# Fitting a nanobody to nuclear receptor 2C2-associated protein-like

A lone tryptophan stands out in this site on nuclear receptor 2C2-associated protein-like, a metazoan protein of which this sequence may be one domain. It sits on a strand, sharing the site with serines, basic residues and aliphatic side chains.

Target sequence: MTDSLLASARVSVSSVLNRNVKEFGKQFLIDGSDETCWNSDEGLPQWVLLRFLHPVLIARLCVRFQGGFAGRECHLEGGDSPQTLRRLADFYPEDVNALQTFDVRAQQPVSVARLVFASSTDFYGRVVVYSLDLLGDCA

Starting nanobody (VHH, 117 residues): QVQLQESGGGLVQAGGSLRLSCKASGISVRTLDVTWYRQAPGKERELVALILINGVAQTVDSVKGRFTISRDNVQNTVYLEMNNLKPEDTAVYYCNADGYNEIEDYWGQGTQVTVSS

Predicted complex (target, then binder):
């Protein structure tokens, strides 16, 4: 049975537009609202770091961007700590506001994951994400 | 400037109780994800409990039913209530919280908990 892995994950982000965490912060990635979003600042890469209470086996990734501010060349990393991450999967979103799902099928459990948006459809390297989820199993 | 200060550690006999406090200054604790870690001598630092901005509170299996994490927004403090303490709970306990819009984490200096047989 595949469950959302973010319900108890600690989320960190690379940047927040104008450091305005109250309006654009990481909490809006997982709050289930279509009207709130994480808004990054300029620059690349942008990323989301996830720390799990238990090791998890990641199967699928779901993300919804704002059009014009989507990740282009993206990958998922994972490992036992933020310092030992290795690339698990590449994914290439479309520049649309629809929910997009990617099968990443990690082969090993991880305690830390990082989504990396190495490039963006925005010229200045911003991403805007309305929702993010990882689906999988606790190991 | 953001600071975290742990308190409430000490020496206690097995079966006893302690309440650890992580008091934040320079930022409201309700805007933070807060984690308690512990590090026993000769071991790596391990996660014990977390409380997220959205109110989700969880503990690792080894302390489930014995430890409870909570947040008091008026006191600007996160608590770790520890009951039925065992010698294997002996460690330095640290609180850790995410900083404002960076990967920067804030750490307290730690508080020693010692559980004697």
């Amino acid at each position: 049975m595949t469950d959302s892995l973010l319900a108890s994950a600690r989320v960190s982000v690379s940047s927040v537009l104008n450091r305005n965490v109250k309006e654009f912060g990481k909490q809006f990635l997982i709050d289930g609202s279509d009207e709130t979003c994480w808004n990054s600042d300029e620059g690349l890469p942008q990323w989301v770091l996830l720390r799990f209470l238990h090791p998890v086996l990641i199967a699928r990734l779901c993300v919804r961007f704002q059009g014009g501010f989507a990740g282009r060349e993206c990958h998922l990393e994972g490992g036992d700590s933020p310092q030992t991450l290795r690339r698990l999967a590449d994914f290439y979103p479309e520049d649309v506001n629809a929910l997009q799902t990617f099968d990443v099928r990690a082969q090993q459990p991880v305690s830390v994951a990082r989504l990396v948006f190495a490039s963006s459809t925005d010229f200045y390297g911003r991403v805007v994400v309305y929702s993010l989820d990882l689906l999988g199993d606790c190991a | 400037q953001v600071q975290l200060q742990e308190s409430g550690g000490g020496l206690v006999q097995a079966g006893g109780s302690l309440r650890l406090s992580c008091k934040a200054s320079g930022i409201s604790v309700r805007t933070l994800d807060v984690t308690w870690y512990r590090q026993a001598p000769g071991k790596e630092r391990e996660l014990v409990a977390l409380i997220l901005i959205n109110g989700v509170a969880q503990t690792v299996d080894s302390v489930k039913g014995r430890f409870t994490i909570s947040r008091d927004n008026v006191q600007n403090t996160v608590y770790l209530e520890m009951n039925n303490l065992k010698p294997e709970d002996t460690a330095v306990y640290y609180c850790n919280a995410d900083g404002y819009n960076e990967i920067e984490d804030y750490w307290g200096q730690g508080t020693q908990v010692t559980v004697s047989s």

All structures and binding outcomes here are computed predictions, not measurements. Numbering runs sequentially along each chain rather than by an antibody scheme. Each step makes substitutions in the template, meaning the best binder so far, whose three recognition loops are CDR1, CDR2 and CDR3.

## Step 1: T35Y

Problem: Does the T35Y variant show enhanced affinity over the template?

Solution: No, predicted affinity is diminished. A bulky aromatic replaces a small CDR1 threonine. Neither version docks reliably, so contacts cannot explain the loss, and the starting design remains the template.

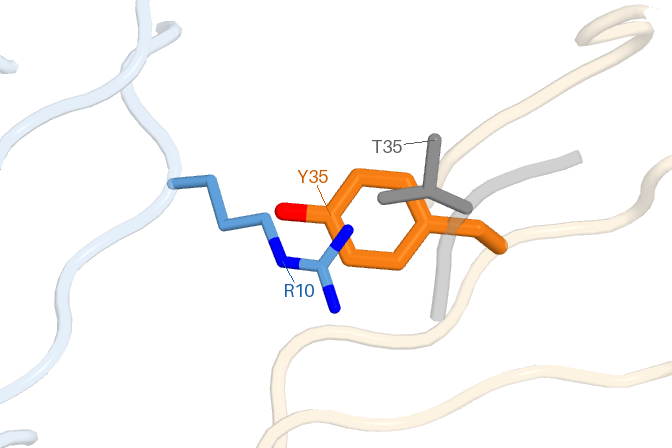
T35Y is shown with target R10, with the old side chain gray, the new one orange and target residues blue. Throughout, dashed lines are the polar contacts of just the one model drawn; some don't hold up in repeat predictions, and the text doesn't count them.

## Step 2: Y100R and D105V

Problem: Do Y100R and D105V leave the target bound more firmly?

Solution: No, less firmly in the prediction. CDR3 loses a ring and an acid, becoming more positive. With no dependable pose and both changes made together, neither can be singled out. Both are dropped.

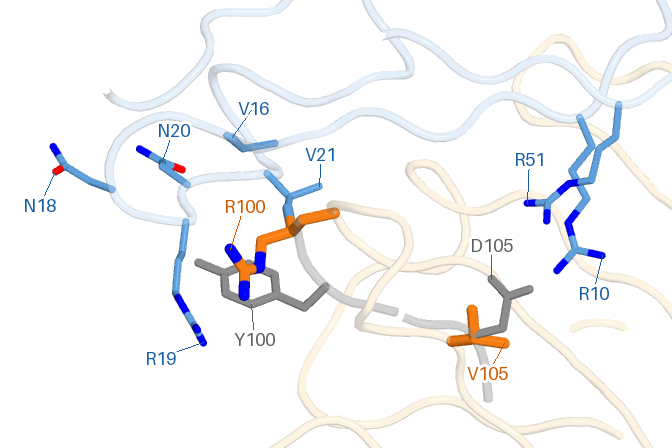
Y100R and D105V appear with target R10, V16, R19, V21 and R51.

## Step 3: L52P and D105R

Problem: Is there any binding benefit from L52P with D105R?

Solution: No benefit and no harm are predicted. Proline constrains the CDR2 backbone and arginine reverses a CDR3 charge, but the binder's placement stays uncertain. The template stands.

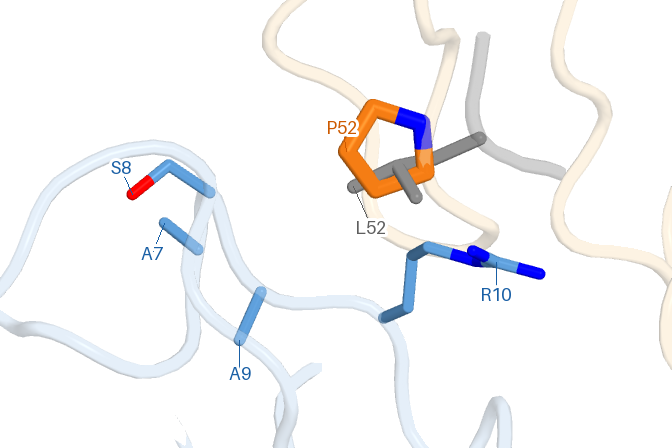
L52P appears with target A7, S8, A9 and R10.

## Step 4: I103L

Problem: Judge the I103L variant: does binding drop?

Solution: No, modelled binding holds steady. Moving a branch along this CDR3 side chain preserves its size and hydrophobicity, and no clear pose emerges. The template keeps I103.

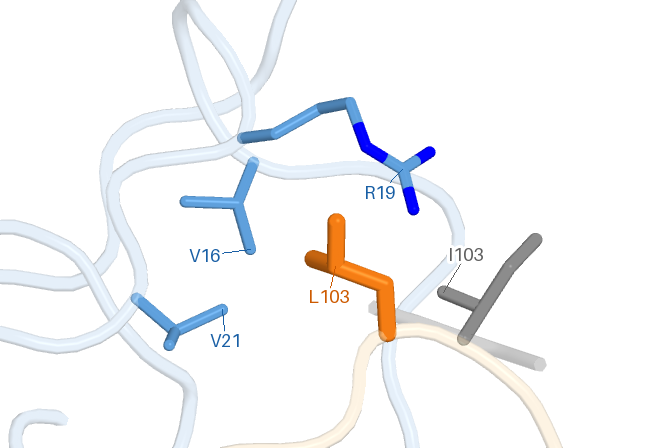
I103L appears with target V16, R19 and V21, the old binder overlaid on the new pose.

## Step 5: A97S

Problem: True or false: the A97S variant binds less tightly than the template.

Solution: False; predicted binding is roughly equal. A hydroxyl added at the base of CDR3 leaves the docking unresolved, and alanine stays.

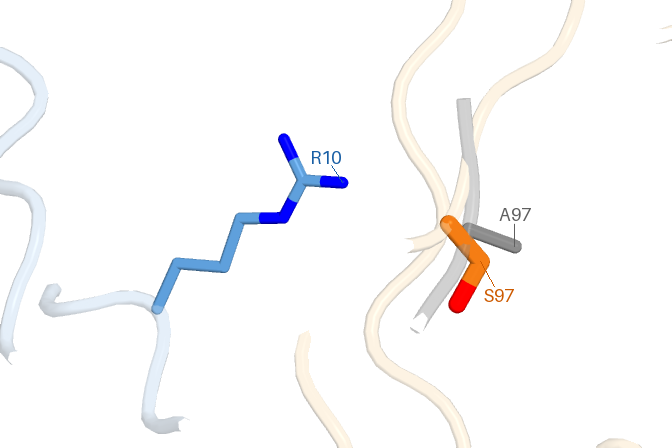
A97S is drawn with target R10.

## Step 6: D33K and Q58N

Problem: Does the variant with D33K and Q58N bind more tightly than the template?

Solution: No; computed binding is weaker. A CDR1 charge flips and a CDR2 amide side chain shortens. No trustworthy contacts show which matters, and neither is kept.

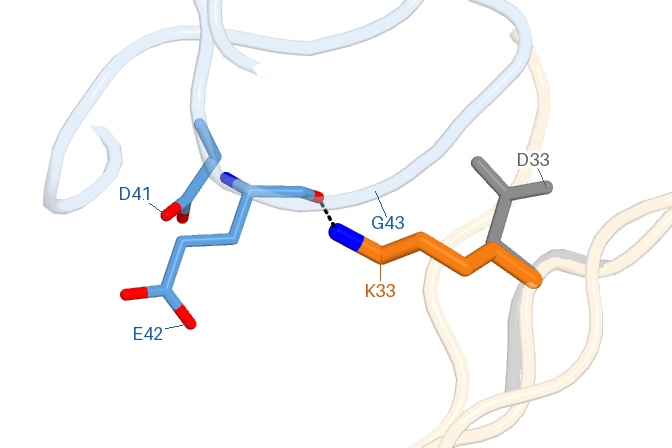
D33K appears with target D41, E42 and G43, the old binder overlaid on the new pose.

## Step 7: I53D

Problem: Does I53D enhance affinity over the template?

Solution: No, expected affinity is comparable, and isoleucine stays. Trading a hydrophobic CDR2 residue for an acid is chemically drastic, but a binder without a settled pose may have little to lose.

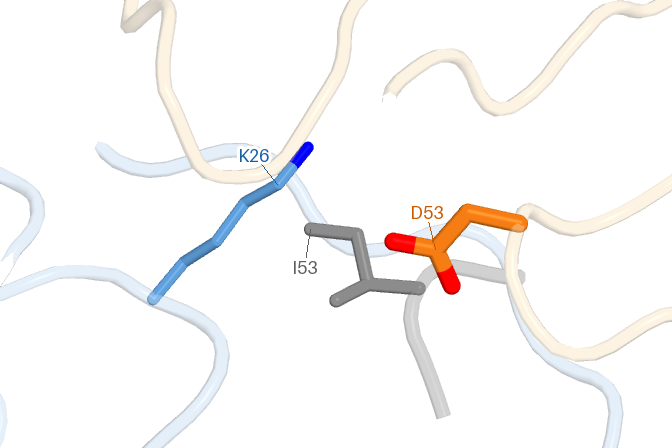
I53D is drawn with target K26.

## Step 8: Y100S

Problem: Might Y100S leave the target bound more firmly?

Solution: No, just as firmly by prediction. CDR3 gives up an aromatic ring while retaining a hydroxyl, and the interface is still undefined. The template is unchanged.

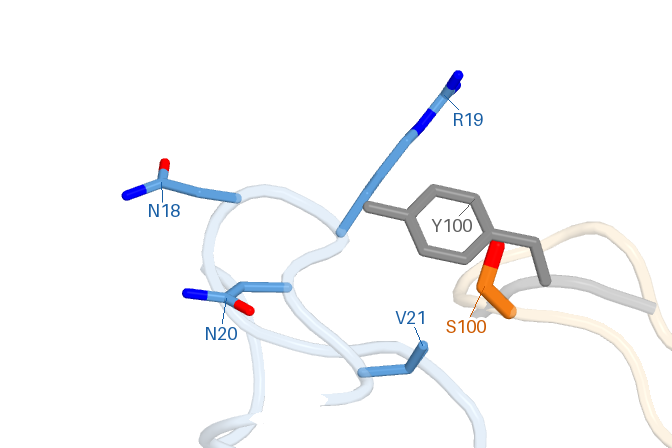
Y100S appears with target N18, R19, N20 and V21.

## Step 9: D98G

Problem: Any binding benefit from D98G?

Solution: Neither benefit nor harm is computed. Glycine removes a charge and loosens the CDR3 backbone without yielding a credible pose. The template keeps D98.

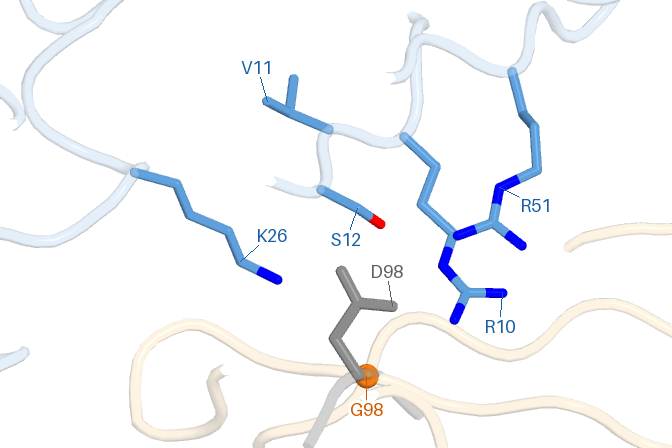
D98G appears with target R10, V11, S12, K26 and R51.

## Step 10: D33Y

Problem: Judge the D33Y variant: does binding drop?

Solution: Yes, predicted binding drops, so aspartate stays. As in step 6, a variant lacking this CDR1 acid fares worse. The acid may suit the site's basic residues, though the docking is too uncertain to confirm that.

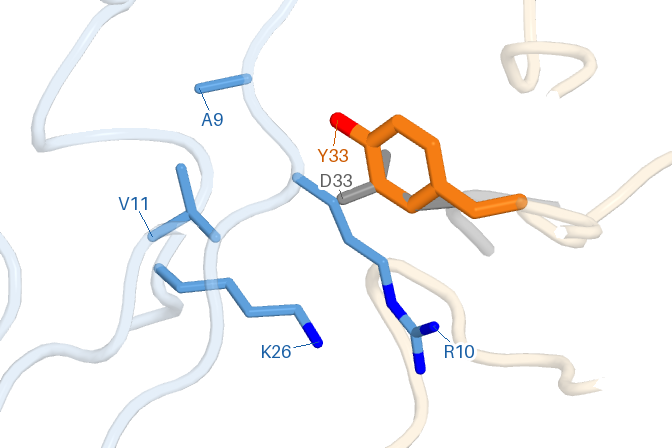
D33Y appears with target A9, R10, V11 and K26.

## Step 11: L52Y

Problem: True or false: the L52Y variant binds less tightly than the template.

Solution: False; it is predicted to bind more tightly. With leucine at this CDR2 position, the binder has no reliable placement. With tyrosine, it settles: Y52 lies against target S8, A9 and R10 and hydrogen-bonds to the S8 backbone. A flat ring with a polar tip plausibly suits this stretch, where small side chains leave the main chain accessible. L52Y enters the template.

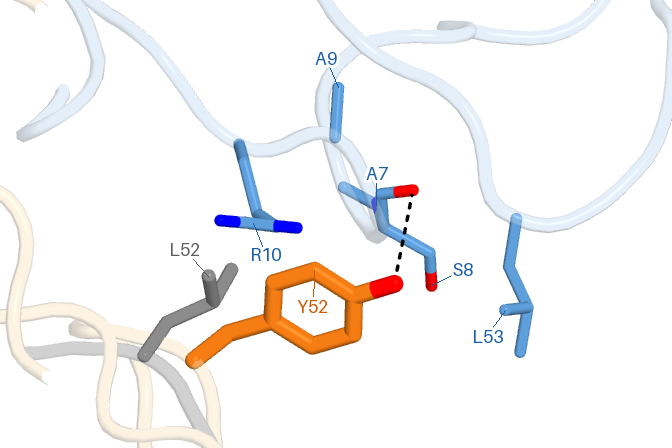
L52Y appears with target A7, S8, A9, R10 and L53.

## Step 12: N54R

Problem: Does the N54R variant bind more tightly than the template?

Solution: Yes, far more tightly in the prediction. In CDR2, N54 hydrogen-bonds to the backbone of target A7, whereas R54 rests against target A7 and I30. Binder I53 also gains contact with I30, and binder V56 with A7, although the salt bridge from binder D98 to target R10 is lost.

The gain probably comes from packing more than charge, with arginine's long hydrocarbon stem helping to seat CDR2 on a hydrophobic patch. N54R is carried forward.

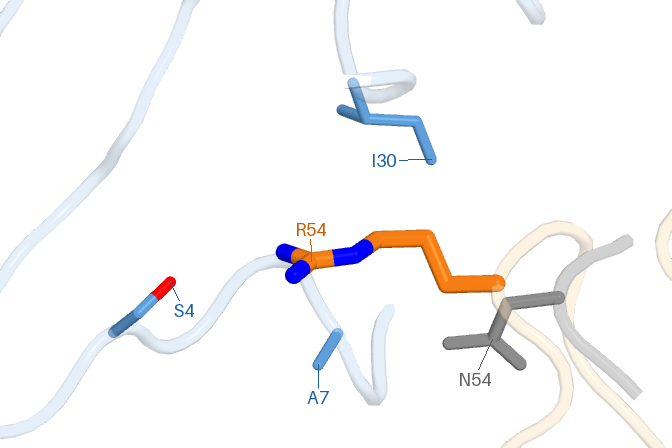
N54R appears with target S4, A7 and I30.

## Step 13: Q58E

Problem: Does the Q58E variant show enhanced affinity?

Solution: No, predicted affinity is comparable. Either CDR2 side chain leans on target L53, and glutamate adds a hydrogen bond to target H54. Meanwhile, binder Y100 loses its hydrogen bond to target R19, and salt bridges from binder E102 and E104 to target R51 and R19, respectively, disappear. Gain and losses may cancel. The template keeps Q58.

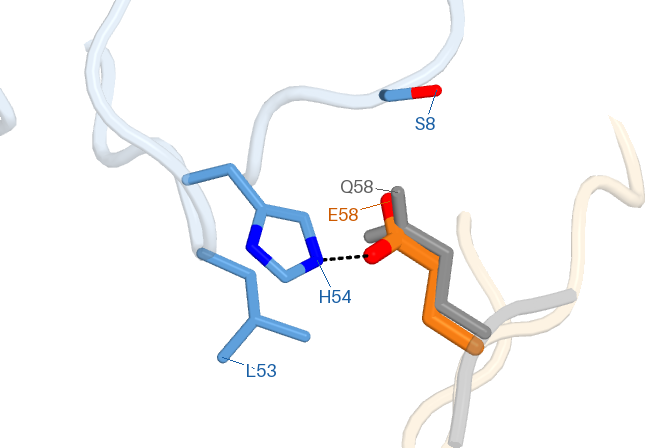
Q58E appears with target S8, L53 and H54.

## Step 14: N101R

Problem: Would N101R leave the target bound more firmly?

Solution: No, less firmly as modelled. In CDR3, N101 only grazes target S12, V13 and S14, while R101 brings its positive charge near target R19. Binder G99 loses its backbone hydrogen bond to target K26, and binder Y100 loses its hydrogen bonds to target V13 and R19. Repulsion plausibly pushes the loop out of position. The template stays as it is.

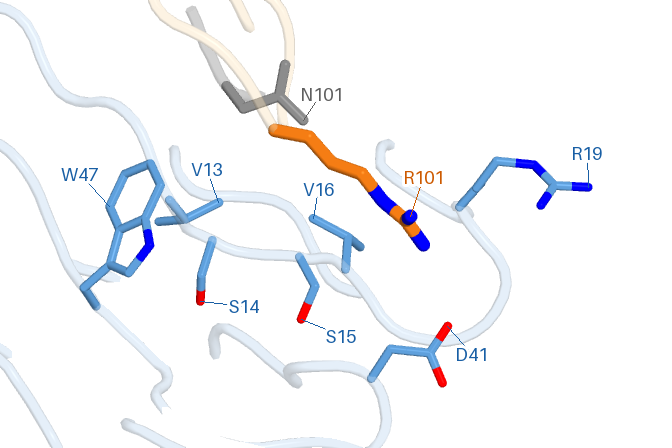
N101R appears with target V13, S14, V16, R19 and W47.

## Step 15: Y52S

Problem: Is there any binding benefit from Y52S?

Solution: None; it is a large predicted liability. Serine still touches target S8 and hydrogen-bonds to the target A7 backbone, but this CDR2 position no longer covers target A9 and R10. Binder Y100 also loses its packing against target V13.

Binder L50 now meets target R10, binder V56 meets target S8, and binder D98 regains its salt bridge to R10. These additions apparently cannot replace the ring's broad contact, so tyrosine stays.

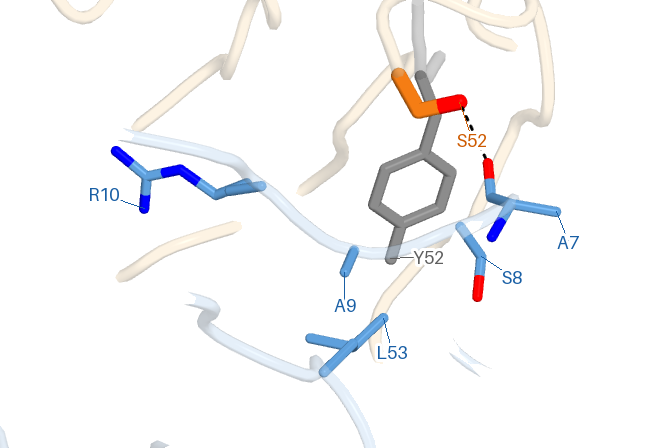
Y52S appears with target A7, S8, A9, R10 and L53.

## Step 16: Y52R

Problem: Judge the Y52R variant: does binding drop?

Solution: Yes, computed binding drops sharply. Tyrosine's fit against target S8, A9 and R10 gives way to an uncertain pose. Repulsion from R10 could contribute, but uncharged leucine and serine also trail tyrosine, which suggests that the ring itself matters. The template retains Y52.

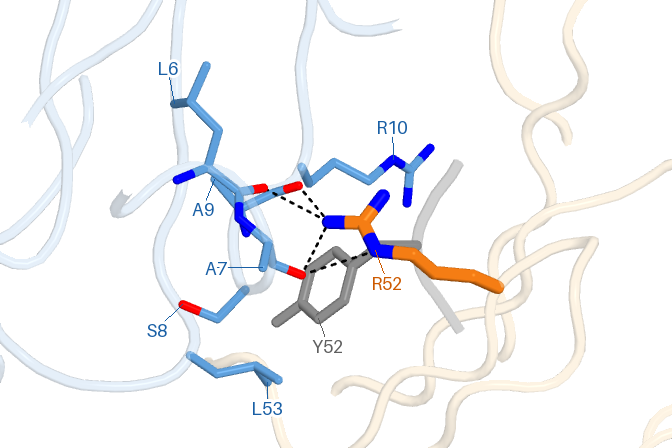
Y52R appears with target L6, A7, S8, A9, R10 and L53.

## Step 17: Y100E and N101R

Problem: True or false: the variant with Y100E and N101R binds less tightly than the template.

Solution: False; modelled binding is tighter. In CDR3, Y100 lies against target V13, S15, V16, R19 and V21 and hydrogen-bonds to R19. E100 preserves the backbone-to-backbone hydrogen bond with V13 and the packing against V16 and V21, but leaves R19, instead contacting target K26 and hydrogen-bonding to its backbone.

Where binder N101 makes only glancing contact, R101 hydrogen-bonds to the target S14 backbone and lies against target W47, whose aromatic ring is a natural partner for a cation. Binder I103 gains contact with target R51, while binder E102 and E104 lose their salt bridges to target R51 and R19.

Because N101R alone does worse on this same template, glutamate may help arginine settle by balancing its charge or making room. Y100E is untested alone, so the credit goes to the pair, and both enter the template.

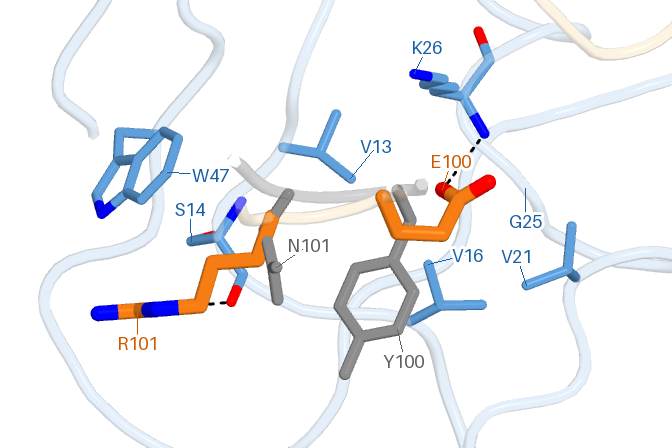
Y100E and N101R appear with target V13, S14, V16, V21, K26 and W47.

## Step 18: Q58E

Problem: On the current template, does Q58E make the binder hold the target more tightly?

Solution: No, predicted binding is essentially unchanged. This CDR2 glutamate again keeps the contact with target L53 and adds a hydrogen bond to target H54. Nothing is lost elsewhere this time, so the bond itself seems worth little, perhaps because water competes for it. Glutamine stays.

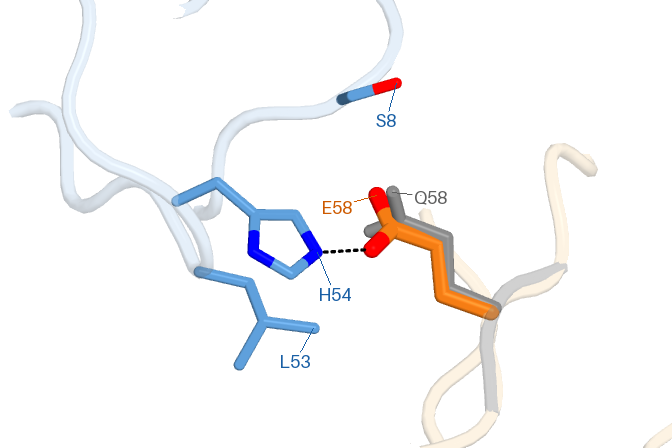
Q58E is drawn with target S8, L53 and H54.

## What does this target want from a binder?

The best design carries L52Y, N54R, Y100E and N101R. It is predicted to bind far better than the start, through a confidently modelled interface.

Final sequence: QVQLQESGGGLVQAGGSLRLSCKASGISVRTLDVTWYRQAPGKERELVALIYIRGVAQTVDSVKGRFTISRDNVQNTVYLEMNNLKPEDTAVYYCNADGEREIEDYWGQGTQVTVSS

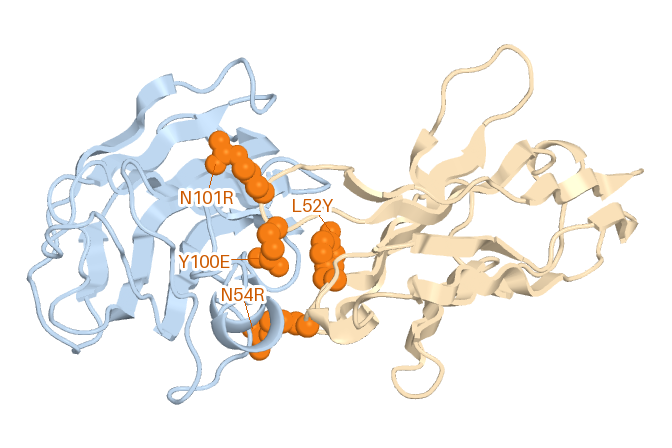
The whole final complex shows the target in pale blue and the binder in pale orange, with L52Y, N54R, Y100E and N101R as orange spheres.

In CDR2, the predictions favor tyrosine at 52, spread across target S8, A9 and R10, and a long side chain such as arginine at 54, reaching target A7 and I30. Hydrophobic binder residues I53 and V56 extend that patch.

In CDR3, they favor glutamate at 100 paired with arginine at 101, engaging target K26 and W47 while the loop's backbone bonds to target V13. Unchanged residues complete the modelled interface: binder D33 contacts target R10 and the V11 backbone, binder D98 forms a salt bridge with target R51, and binder L47 and Q58 rest against target L53. Position 58 accepts glutamine or glutamate about equally.

The predictions disfavor serine or arginine at binder position 52, and arginine at 101 while tyrosine remains at 100. On the starting design, they also disfavor tyrosine at 33 or 35. Broadly, they appear to reward close packing and bonds to the target's backbone above salt bridges, which can be lost even as predicted binding improves.